Mutations of an antibody Fv modelled against a BON domain-containing protein

The target was a BON domain-containing protein from Rhodocyclales: MEQVSQNPMDLPAAEAAKLVKRLVPAVDKDGKPTGKDEEVAVKAAEVFANRVRGDVLTVVTIDGQKLTGRVPPAKAEK

The starting Fv had heavy (HC) and light (LC) chains, each numbered sequentially: VH: EVQLVESGGGLVQPGGSLRLSCAASGFSITNSLMHWVRQAPGKGLEWVGLIIIIKGDTIYDPKFQDRATISADNSKNTAYLQMNSLRAEDTAVYYCARFSFSEPGYWGQGTLVTVSS VL: DIQMTQSPSSLSASVGDRVTITCRASRDIDGSLNWYQQKPGKAPKVLIYYSKRLTEGVPSRFSGSGSGTDYTLTISSLQPEDFATYYCLQDPDERATFGQGTKVEIK

A model of the two together, with the target as the first chain:
């Protein structure tokens, strides 16, 4: 409710992509789903939009997935 | 069910141009990365470029940057490759493909372009 | 620019042999590598994606392994239909780079 966080901002797509992972079904040695998920890399070309709020990054992919990551504490907000 | 079909190949004169089509069925191209890849006779696979269709952005191998144009028409569910200033070394089978690292992807069967007098 | 070094460029093998093909990236690609099989006159067919994930319908004699910069495709027991050319592909930063290919021939 109360406290206003820092202003939202976009990162360059390549930077945003490095800060998130896509979840896909894990597969066994025969290529069949195991019922679990695993993480795979996201490419910059897959980033449709992104937004930073505080230290949380939200990415929307070109196919409509919403991914969450953290922005490194390299710089204090202003 | 998912299918990519290239067309528009054939014989072209040196210095001429080509315009290839990649018609998709079984999925909408709007949410896809579509790639163009070529293969000269007896040679390996060579990436030409891609289009991020929903954004309209394109990325090319620098070798092709100044003479290739990739585009798409969502109403026809089709991607295109235009290449100008053709030379004999542009003779190749041209493929379109949808591929990533999160799923297997799909390739068309290719269309042959021959550049010859 | 990321380069792929694929080896060997060709090999001769008999049915039943274990075949190993390698790709080396110029930098860490974190598993972002696919393996393709191509027969003469045909489009490439994906065998393995994301270095280790077997495509459904591909025989389990095919497997992928590796990490960092070094990746391997293994055919545990070569079959007559496996004589083909194999390519690795990476695309971590929007541009695809193919290995030069490995032609697997009948001894």
């Amino acid at each position: 409710m109360e406290q206003v966080s820092q202003n939202p901002m976009d990162l360059p797509a390549a930077e945003a992509a490095k800060l998130v992972k896509r979840l896909v079904p894990a597969v066994d040695k025969d290529g069949k789903p195991t019922g679990k998920d695993e993480e795979v890399a996201v490419k910059a070309a897959e980033v449709f939009a992104n937004r930073v709020r505080g230290d949380v990054l939200t990415v929307v992919t070109i196919d409509g997935q919403k991914l969450t990551g953290r922005v490194p504490p390299a710089k204090a907000e202003k | 069910e998912v299918q990519l079909v290239e067309s528009g190949g054939g014989l072209v004169q040196p210095g001429g141009s080509l315009r290839l089509s990649c018609a998709a069925s079984g999925f909408s191209i709007t949410n896809s990365l579509m790639h163009w890849v070529r293969q000269a006779p007896g040679k390996g696979l060579e990436w030409v470029g891609l289009i991020i269709i929903i954004k309209g952005d394109t990325i090319y191998d620098p070798k092709f940057q100044d003479r290739a144009t990739i585009s798409a028409d969502n109403s026809k569910n089709t991607a295109y490759l235009q290449m100008n200033s053709l030379r004999a070394e542009d003779t190749a089978v041209y493929y379109c493909a949808r591929f990533s690292f999160s799923e297997p992807g799909y390739w068309g069967q290719g269309t042959l372009v021959t550049v010859s007098s | 620019d990321i380069q792929m070094t694929q080896s060997p460029s060709s090999l001769s093998a008999s049915v039943g042999d274990r075949v190993t093909i390698t790709c080396r990236a110029s930098r860490d690609i974190d598993g972002s590598l696919n393996w393709y099989q191509q027969k003469p006159g045909k489009a490439p067919k994906v065998l393995i994606y994301y270095s280790k994930r077997l495509t459904e319908g591909v025989p389990s004699r095919f497997s992928g392994s590796g990490s960092g910069t070094d990746y391997t495709l293994t055919i545990s027991s070569l079959q007559p239909e496996d004589f083909a050319t194999y390519y690795c592909l990476q695309d971590p930063d929007e541009r695809a780079t193919f290995g030069q290919g490995t032609k697997v021939e009948i001894k």

None of these antibodies was made or assayed; all structures and binding effects are computed predictions.

(1) Mutating HC lysine 55 to isoleucine, phenylalanine 101 to aspartate and serine 102 to glutamate severely compromised predicted affinity. In the starting reference, Lys55 hydrogen-bonded to the target Val47 backbone and lay against Phe48, while Phe101 contacted target Lys43. Ser102 grazed target Arg22, Val24 and Val40. The mutant could not be placed reliably, and the mutations' effects were inseparable.

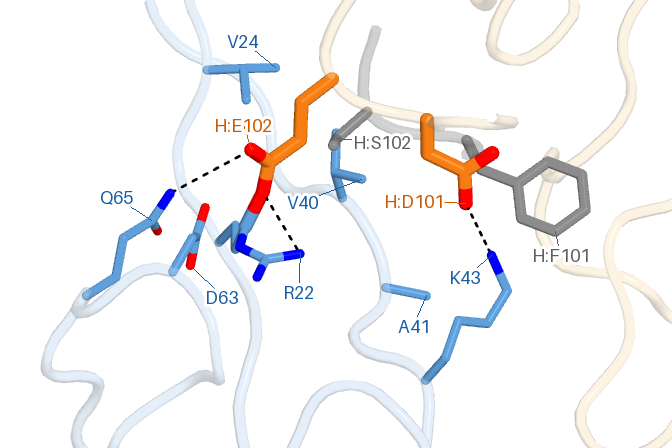
HC serine 102 to glutamate and phenylalanine 101 to aspartate (old side chains gray, new orange), with target Arg22, Val40 and Lys43 (blue). The close-ups each come from a single predicted structure, whose polar contacts are dashed; the text follows the consensus of the predictions, so the two can differ.

(2) With HC isoleucine 52 changed to valine, predicted binding was preserved. Both side chains in this CDR-H2 position touched target Ala45 and Ile62, suggesting that the smaller one sufficed for this hydrophobic patch. The reference was unchanged.

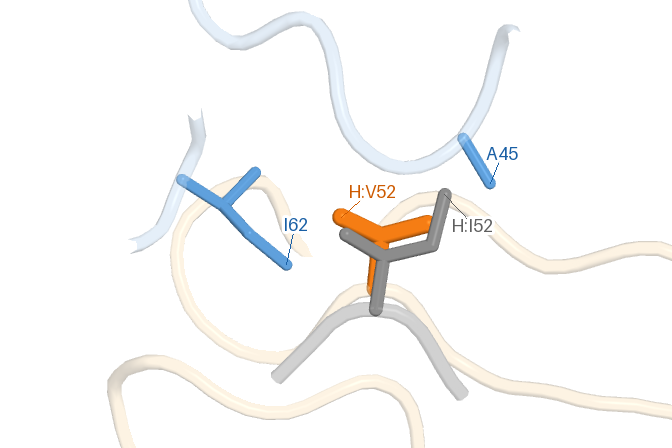
HC isoleucine 52 to valine, with target Ala45 and Ile62.

(3) HC serine 100 to threonine yielded a binder expected to grip about as firmly as the reference. Threonine reached target Glu46, where serine had no steady partner, but HC Phe101 lost target Lys43 and LC Glu94 lost target Ala44. These shifts may have cancelled, and serine was retained.

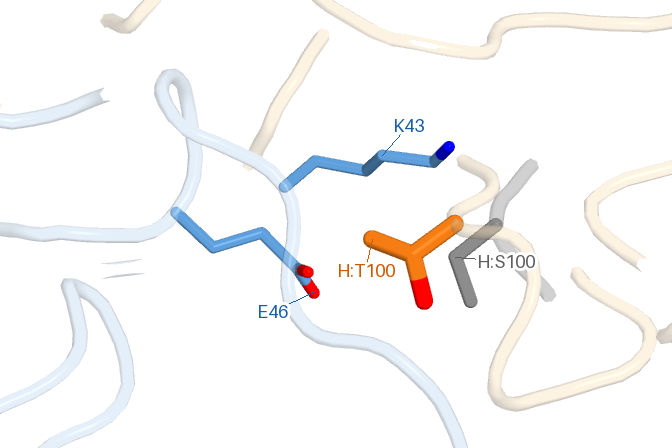
HC serine 100 to threonine, with target Lys43 and Glu46.

(4) When HC isoleucine 54 to alanine, HC phenylalanine 99 to isoleucine and LC glutamate 94 to tyrosine were combined, predicted binding was better. Ala54 kept target Phe48 but lost Ile62. Ile99 formed a backbone hydrogen bond to target Lys43, where phenylalanine had no steady contact. Tyr94 still covered target Ala44 and Ala45, without glutamate's bond to the Ala45 backbone. HC Phe101 gained target Val40 and Ala41, and LC Arg53 gained Val40. No single mutation could be credited; the trio became the reference.

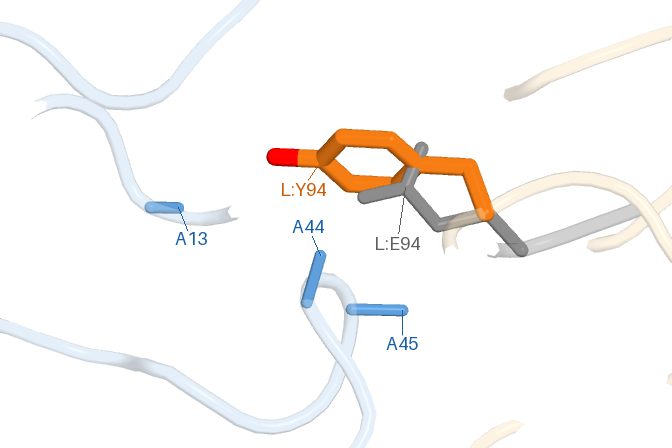
LC glutamate 94 to tyrosine, with target Ala13, Ala44 and Ala45.

(5) On this prediction, LC leucine 54 to lysine strengthened binding. Leucine in CDR-L2 had rested against target Asp30; lysine contacted Lys29 and Gly31 and hydrogen-bonded to the Lys29 backbone. A flexible polar side chain probably suited this charged loop better. This mutant became the reference.

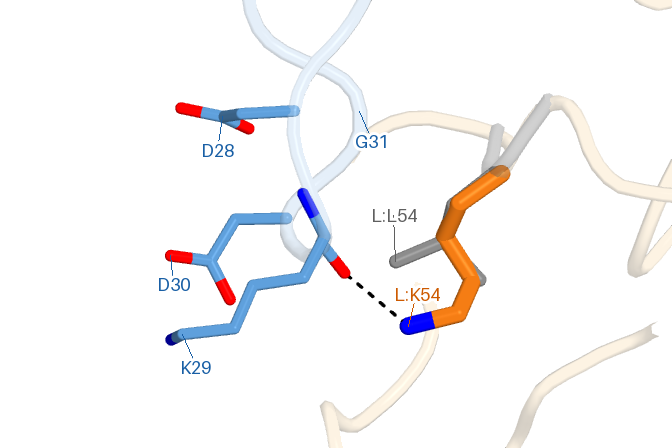
LC leucine 54 to lysine, with target Asp28 to Gly31.

(6) Mutating HC asparagine 31 to tryptophan, histidine 35 to tyrosine and phenylalanine 101 to aspartate sharply reduced predicted affinity. Asn31 had met target Asp63, His35 had brushed Lys43, and Phe101 had covered Val40, Ala41 and Lys43. No dependable complex emerged. Added bulk or the new charge could have been responsible.

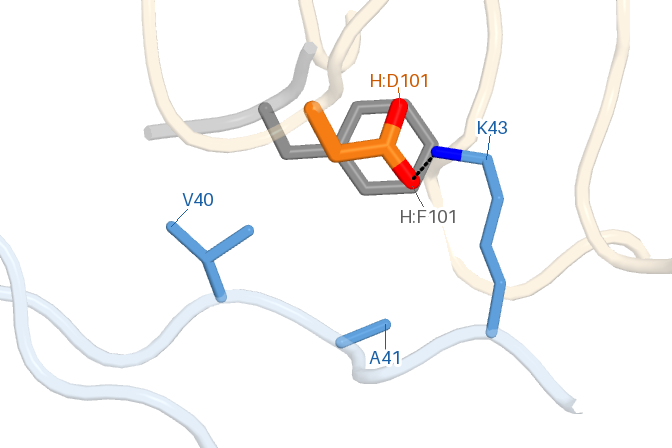
HC phenylalanine 101 to aspartate, with target Val40, Ala41 and Lys43.

(7) With LC arginine 53 changed to histidine, predicted binding was greatly diminished, and the binding mode became uncertain. Arginine had lain along target Val24, Val27 and Val40, hydrogen-bonded to the Pro25 backbone and formed a salt bridge with Glu38. Histidine, shorter and mostly neutral, presumably could not combine these roles.

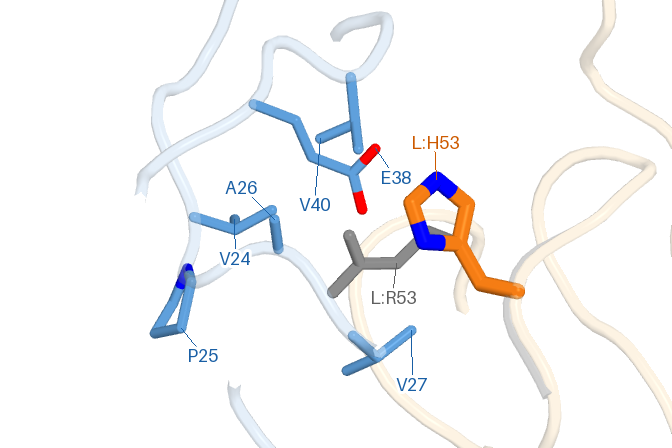
LC arginine 53 to histidine, overlaid on the reference pose, with target Pro25, Val27 and Glu38.

(8) HC serine 102 to glycine, with LC aspartate 30 to lysine and aspartate 91 to glutamate, yielded a binder expected to grip far less firmly. In the reference, Ser102 hydrogen-bonded to target Arg22, while Asp30 and Asp91 formed salt bridges with target Lys21 and Lys43, respectively. The mutant had no reliable placement. Charge reversal opposite Lys21 was a plausible but unisolated cause.

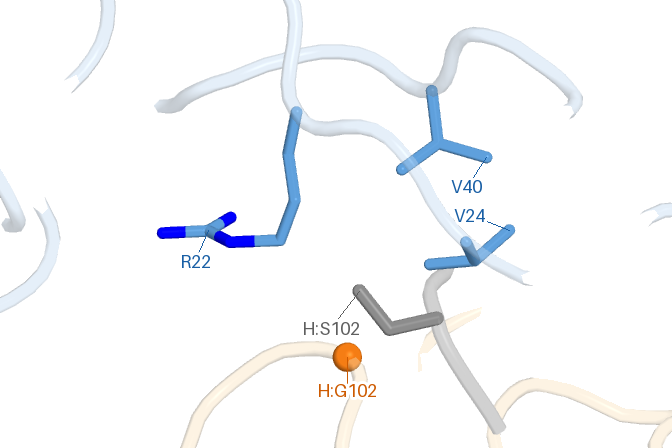
HC serine 102 to glycine, with target Arg22, Val24 and Val40.

(9) When LC tyrosine 49 to asparagine, tyrosine 50 to leucine and tyrosine 94 to glutamate were combined, predicted binding was much poorer. Framework position 49 lost its slight contact with target Val27. Leu50 kept target Val40 but lost Ala41, including a backbone hydrogen bond that its side chain could not supply. Glu94 only skimmed target Ala44, where tyrosine had covered Ala44 and Ala45. HC Ile99 also lost its bond to target Lys43, and HC Phe101 left Val40 and Ala41, suggesting wider loosening.

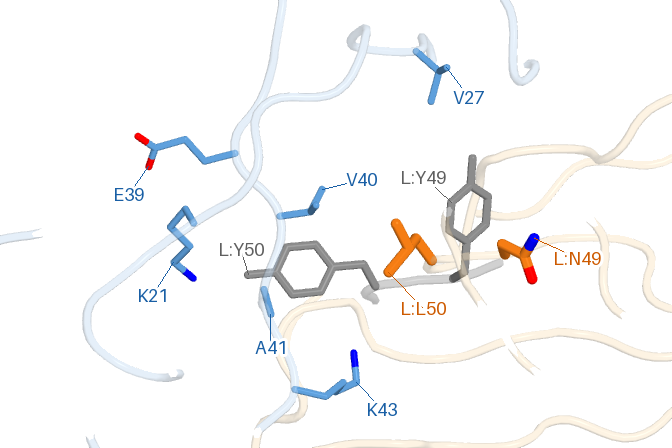
LC tyrosine 50 to leucine and tyrosine 49 to asparagine, with target Val27, Val40 and Ala41.

(10) On this prediction, HC isoleucine 99 to leucine, HC phenylalanine 101 to glutamate and LC tyrosine 94 to phenylalanine made binding far weaker. The original residues had engaged the target between Val40 and Ala45, and the mutant's position was unresolved. As in mutants 1 and 6, an acid at HC 101 accompanied the loss, but never as the only mutation.

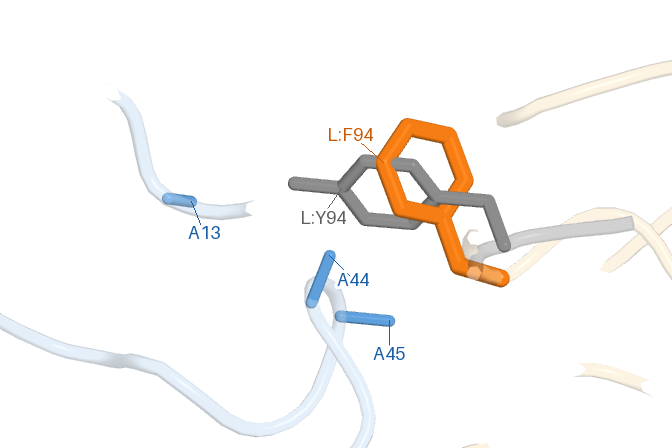
LC tyrosine 94 to phenylalanine, with target Ala13, Ala44 and Ala45.

(11) Mutating HC serine 102 to threonine, LC arginine 53 to phenylalanine and LC glutamate 56 to valine severely compromised predicted affinity, leaving no trustworthy complex. Ser102 had bonded to target Arg22, and Arg53 and Glu56 had paired with target Glu38 and Lys32. Neutral replacements could not form those salt bridges; given mutant 7, losing arginine may have sufficed.

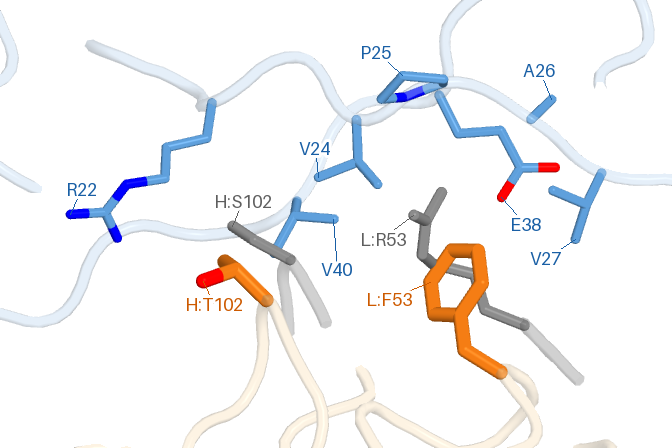
LC arginine 53 to phenylalanine and HC serine 102 to threonine, with target Arg22, Val27 and Glu38.

(12) With HC lysine 55 changed to phenylalanine, LC tyrosine 50 to aspartate and LC threonine 55 to lysine, predicted binding fell steeply and docking was uncertain. Lys55 and Tyr50 had donated hydrogen bonds to the backbones of target Val47 and Ala41, which their replacements were ill equipped to do. Thr55 had only skirted target Asp30 and Gly31. The individual effects remained unknown.

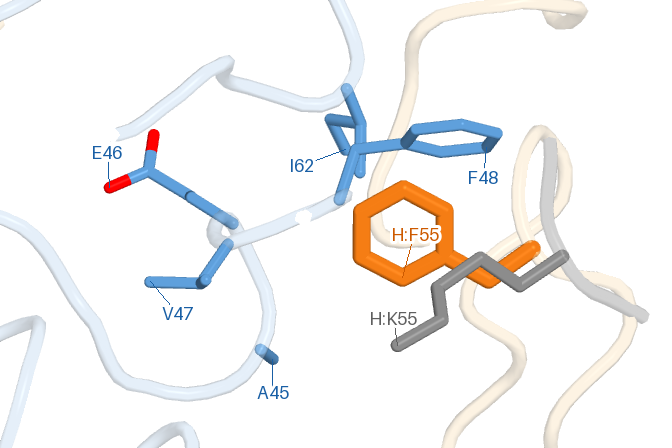
HC lysine 55 to phenylalanine, overlaid on the reference pose, with target Val47, Phe48 and Ile62.

(13) LC tyrosine 94 to phenylalanine alone yielded a binder expected to grip far less firmly, with no dependable orientation. Tyrosine's contacts with target Ala44 and Ala45 included no hydrogen bond and did not explain this sensitivity. A polar tip, which the starting glutamate also had, may have mattered. This mutation could also have accounted for mutant 10.

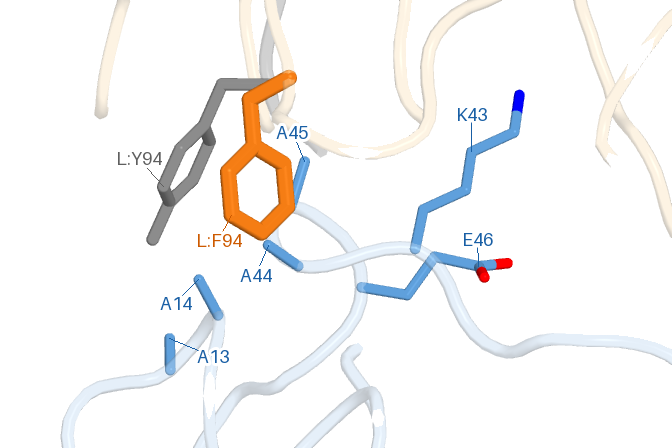
LC tyrosine 94 to phenylalanine, overlaid on the reference pose, with target Ala44 and Ala45.

(14) When LC lysine 52 was mutated to histidine, predicted binding was comparable. Histidine hydrogen-bonded to target Glu38, whereas lysine had no lasting contact, but LC Lys54 no longer rested against target Lys29. The exchange apparently brought no net gain, and the reference stood.

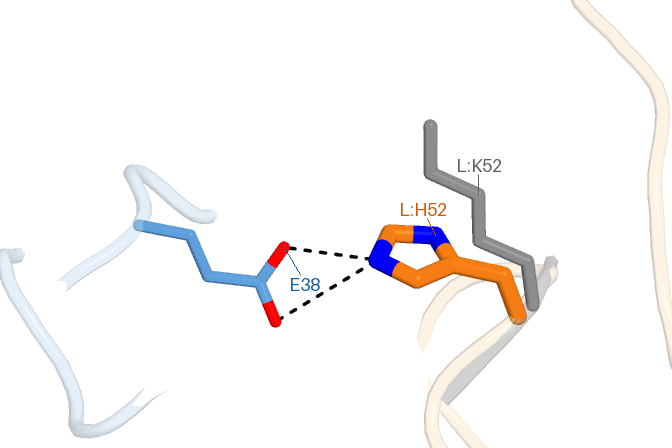
LC lysine 52 to histidine, with target Glu38.

(15) On this prediction, HC asparagine 31 to serine, HC phenylalanine 101 to asparagine and LC threonine 55 to valine strengthened binding. Ser31 kept target Asp63, and Val55 remained peripheral. Asn101 retained target Val40 and Lys43 and added a hydrogen bond to the Ala41 backbone, as a neutral amide can. LC Pro92 and Asp93 gained backbone-to-backbone bonds with target Ala44 and Ala45, and HC Leu33 reached target Glu46. HC Ala54 lost target Phe48, and LC Arg53 lost some packing but kept its salt bridge. The added bonds plausibly outweighed these losses, and all three mutations entered the reference.

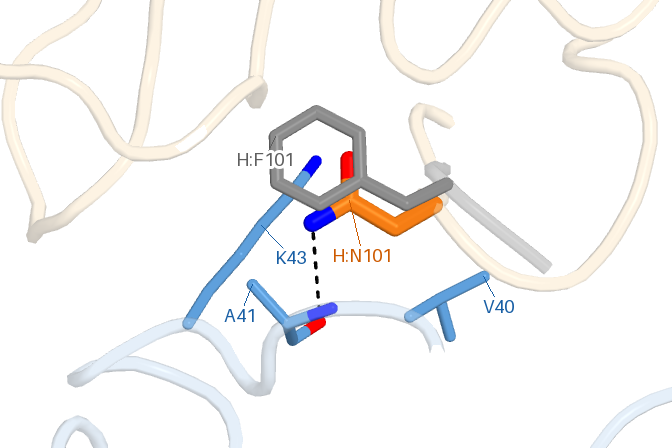
HC phenylalanine 101 to asparagine, with target Val40, Ala41 and Lys43.

(16) Mutating HC isoleucine 52 to glutamine, LC tyrosine 50 to phenylalanine and LC arginine 53 to asparagine sharply reduced predicted affinity, and no placement was convincing. Glutamine brought polarity to the position facing target Ala45 and Ile62, phenylalanine lacked the hydroxyl for bonding to Ala41, and asparagine lacked the charge for Glu38. Any could have contributed.

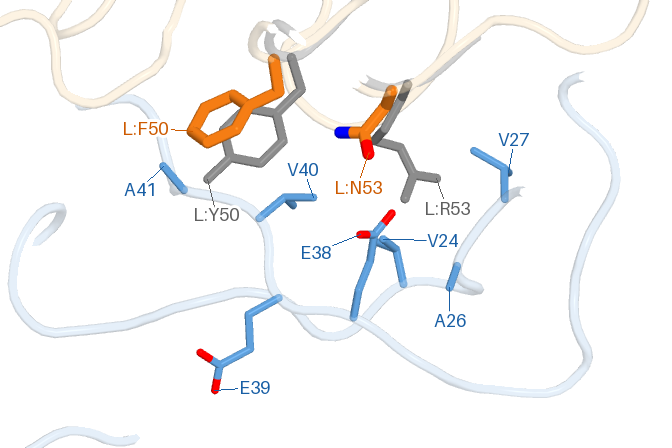
LC arginine 53 to asparagine and tyrosine 50 to phenylalanine, overlaid on the reference pose, with target Glu38, Val40 and Ala41.

(17) With LC aspartate 30 and tyrosine 50 each changed to methionine, and LC arginine 53 to valine, predicted binding was greatly diminished and the complex ill defined. These hydrophobic side chains presumably could not replace the salt bridges to target Lys21 and Glu38 or the hydrogen bonds to Ala41 and Pro25.

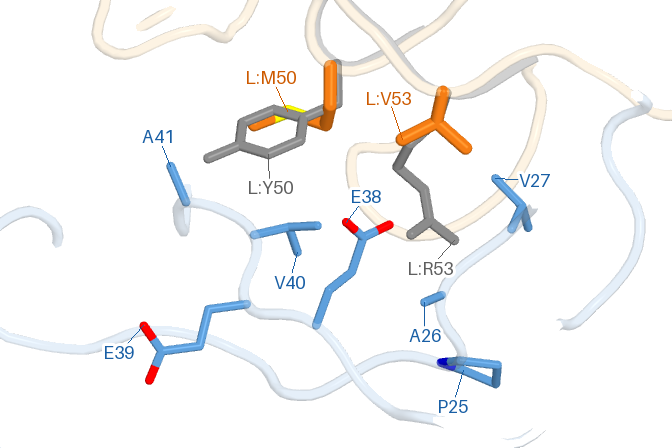
LC arginine 53 to valine and tyrosine 50 to methionine, overlaid on the reference pose, with target Pro25, Glu38 and Ala41.

The best design was mutant 15, which carried forward mutants 4 and 5 and was predicted to bind far better than the starting Fv: VH: EVQLVESGGGLVQPGGSLRLSCAASGFSITSSLMHWVRQAPGKGLEWVGLIIIAKGDTIYDPKFQDRATISADNSKNTAYLQMNSLRAEDTAVYYCARISNSEPGYWGQGTLVTVSS VL: DIQMTQSPSSLSASVGDRVTITCRASRDIDGSLNWYQQKPGKAPKVLIYYSKRKVEGVPSRFSGSGSGTDYTLTISSLQPEDFATYYCLQDPDYRATFGQGTKVEIK

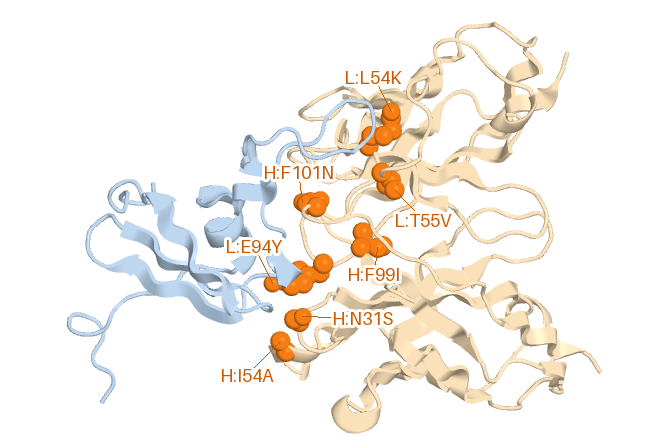
The final complex, with the target pale blue, the binder pale orange and side chains differing from the start as orange spheres.

Overall, the predictions favored hydrogen bonds to the target backbone, supported by matched charges. Single mutations supported LC Arg53 at target Pro25 and Glu38, LC Lys54 at target Lys29, and tyrosine over phenylalanine at LC 94. They also allowed isoleucine or valine at HC 52, against target Ala45 and Ile62.

Contacts and combined mutants suggested, less firmly, hydrogen-bond donors at LC Tyr50 and HC Asn101 for target Ala41, and at HC Lys55 for target Val47. They likewise favored acids at LC 30 and 91 for target Lys21 and Lys43, with the backbones of HC Ile99 and LC Pro92 and Asp93 bonded to target Lys43 through Ala45. The predictions argued against replacing LC Arg53 or removing the LC Tyr94 hydroxyl and, only in combinations, against replacing LC Tyr50 or HC Lys55 or placing an acid at HC 101.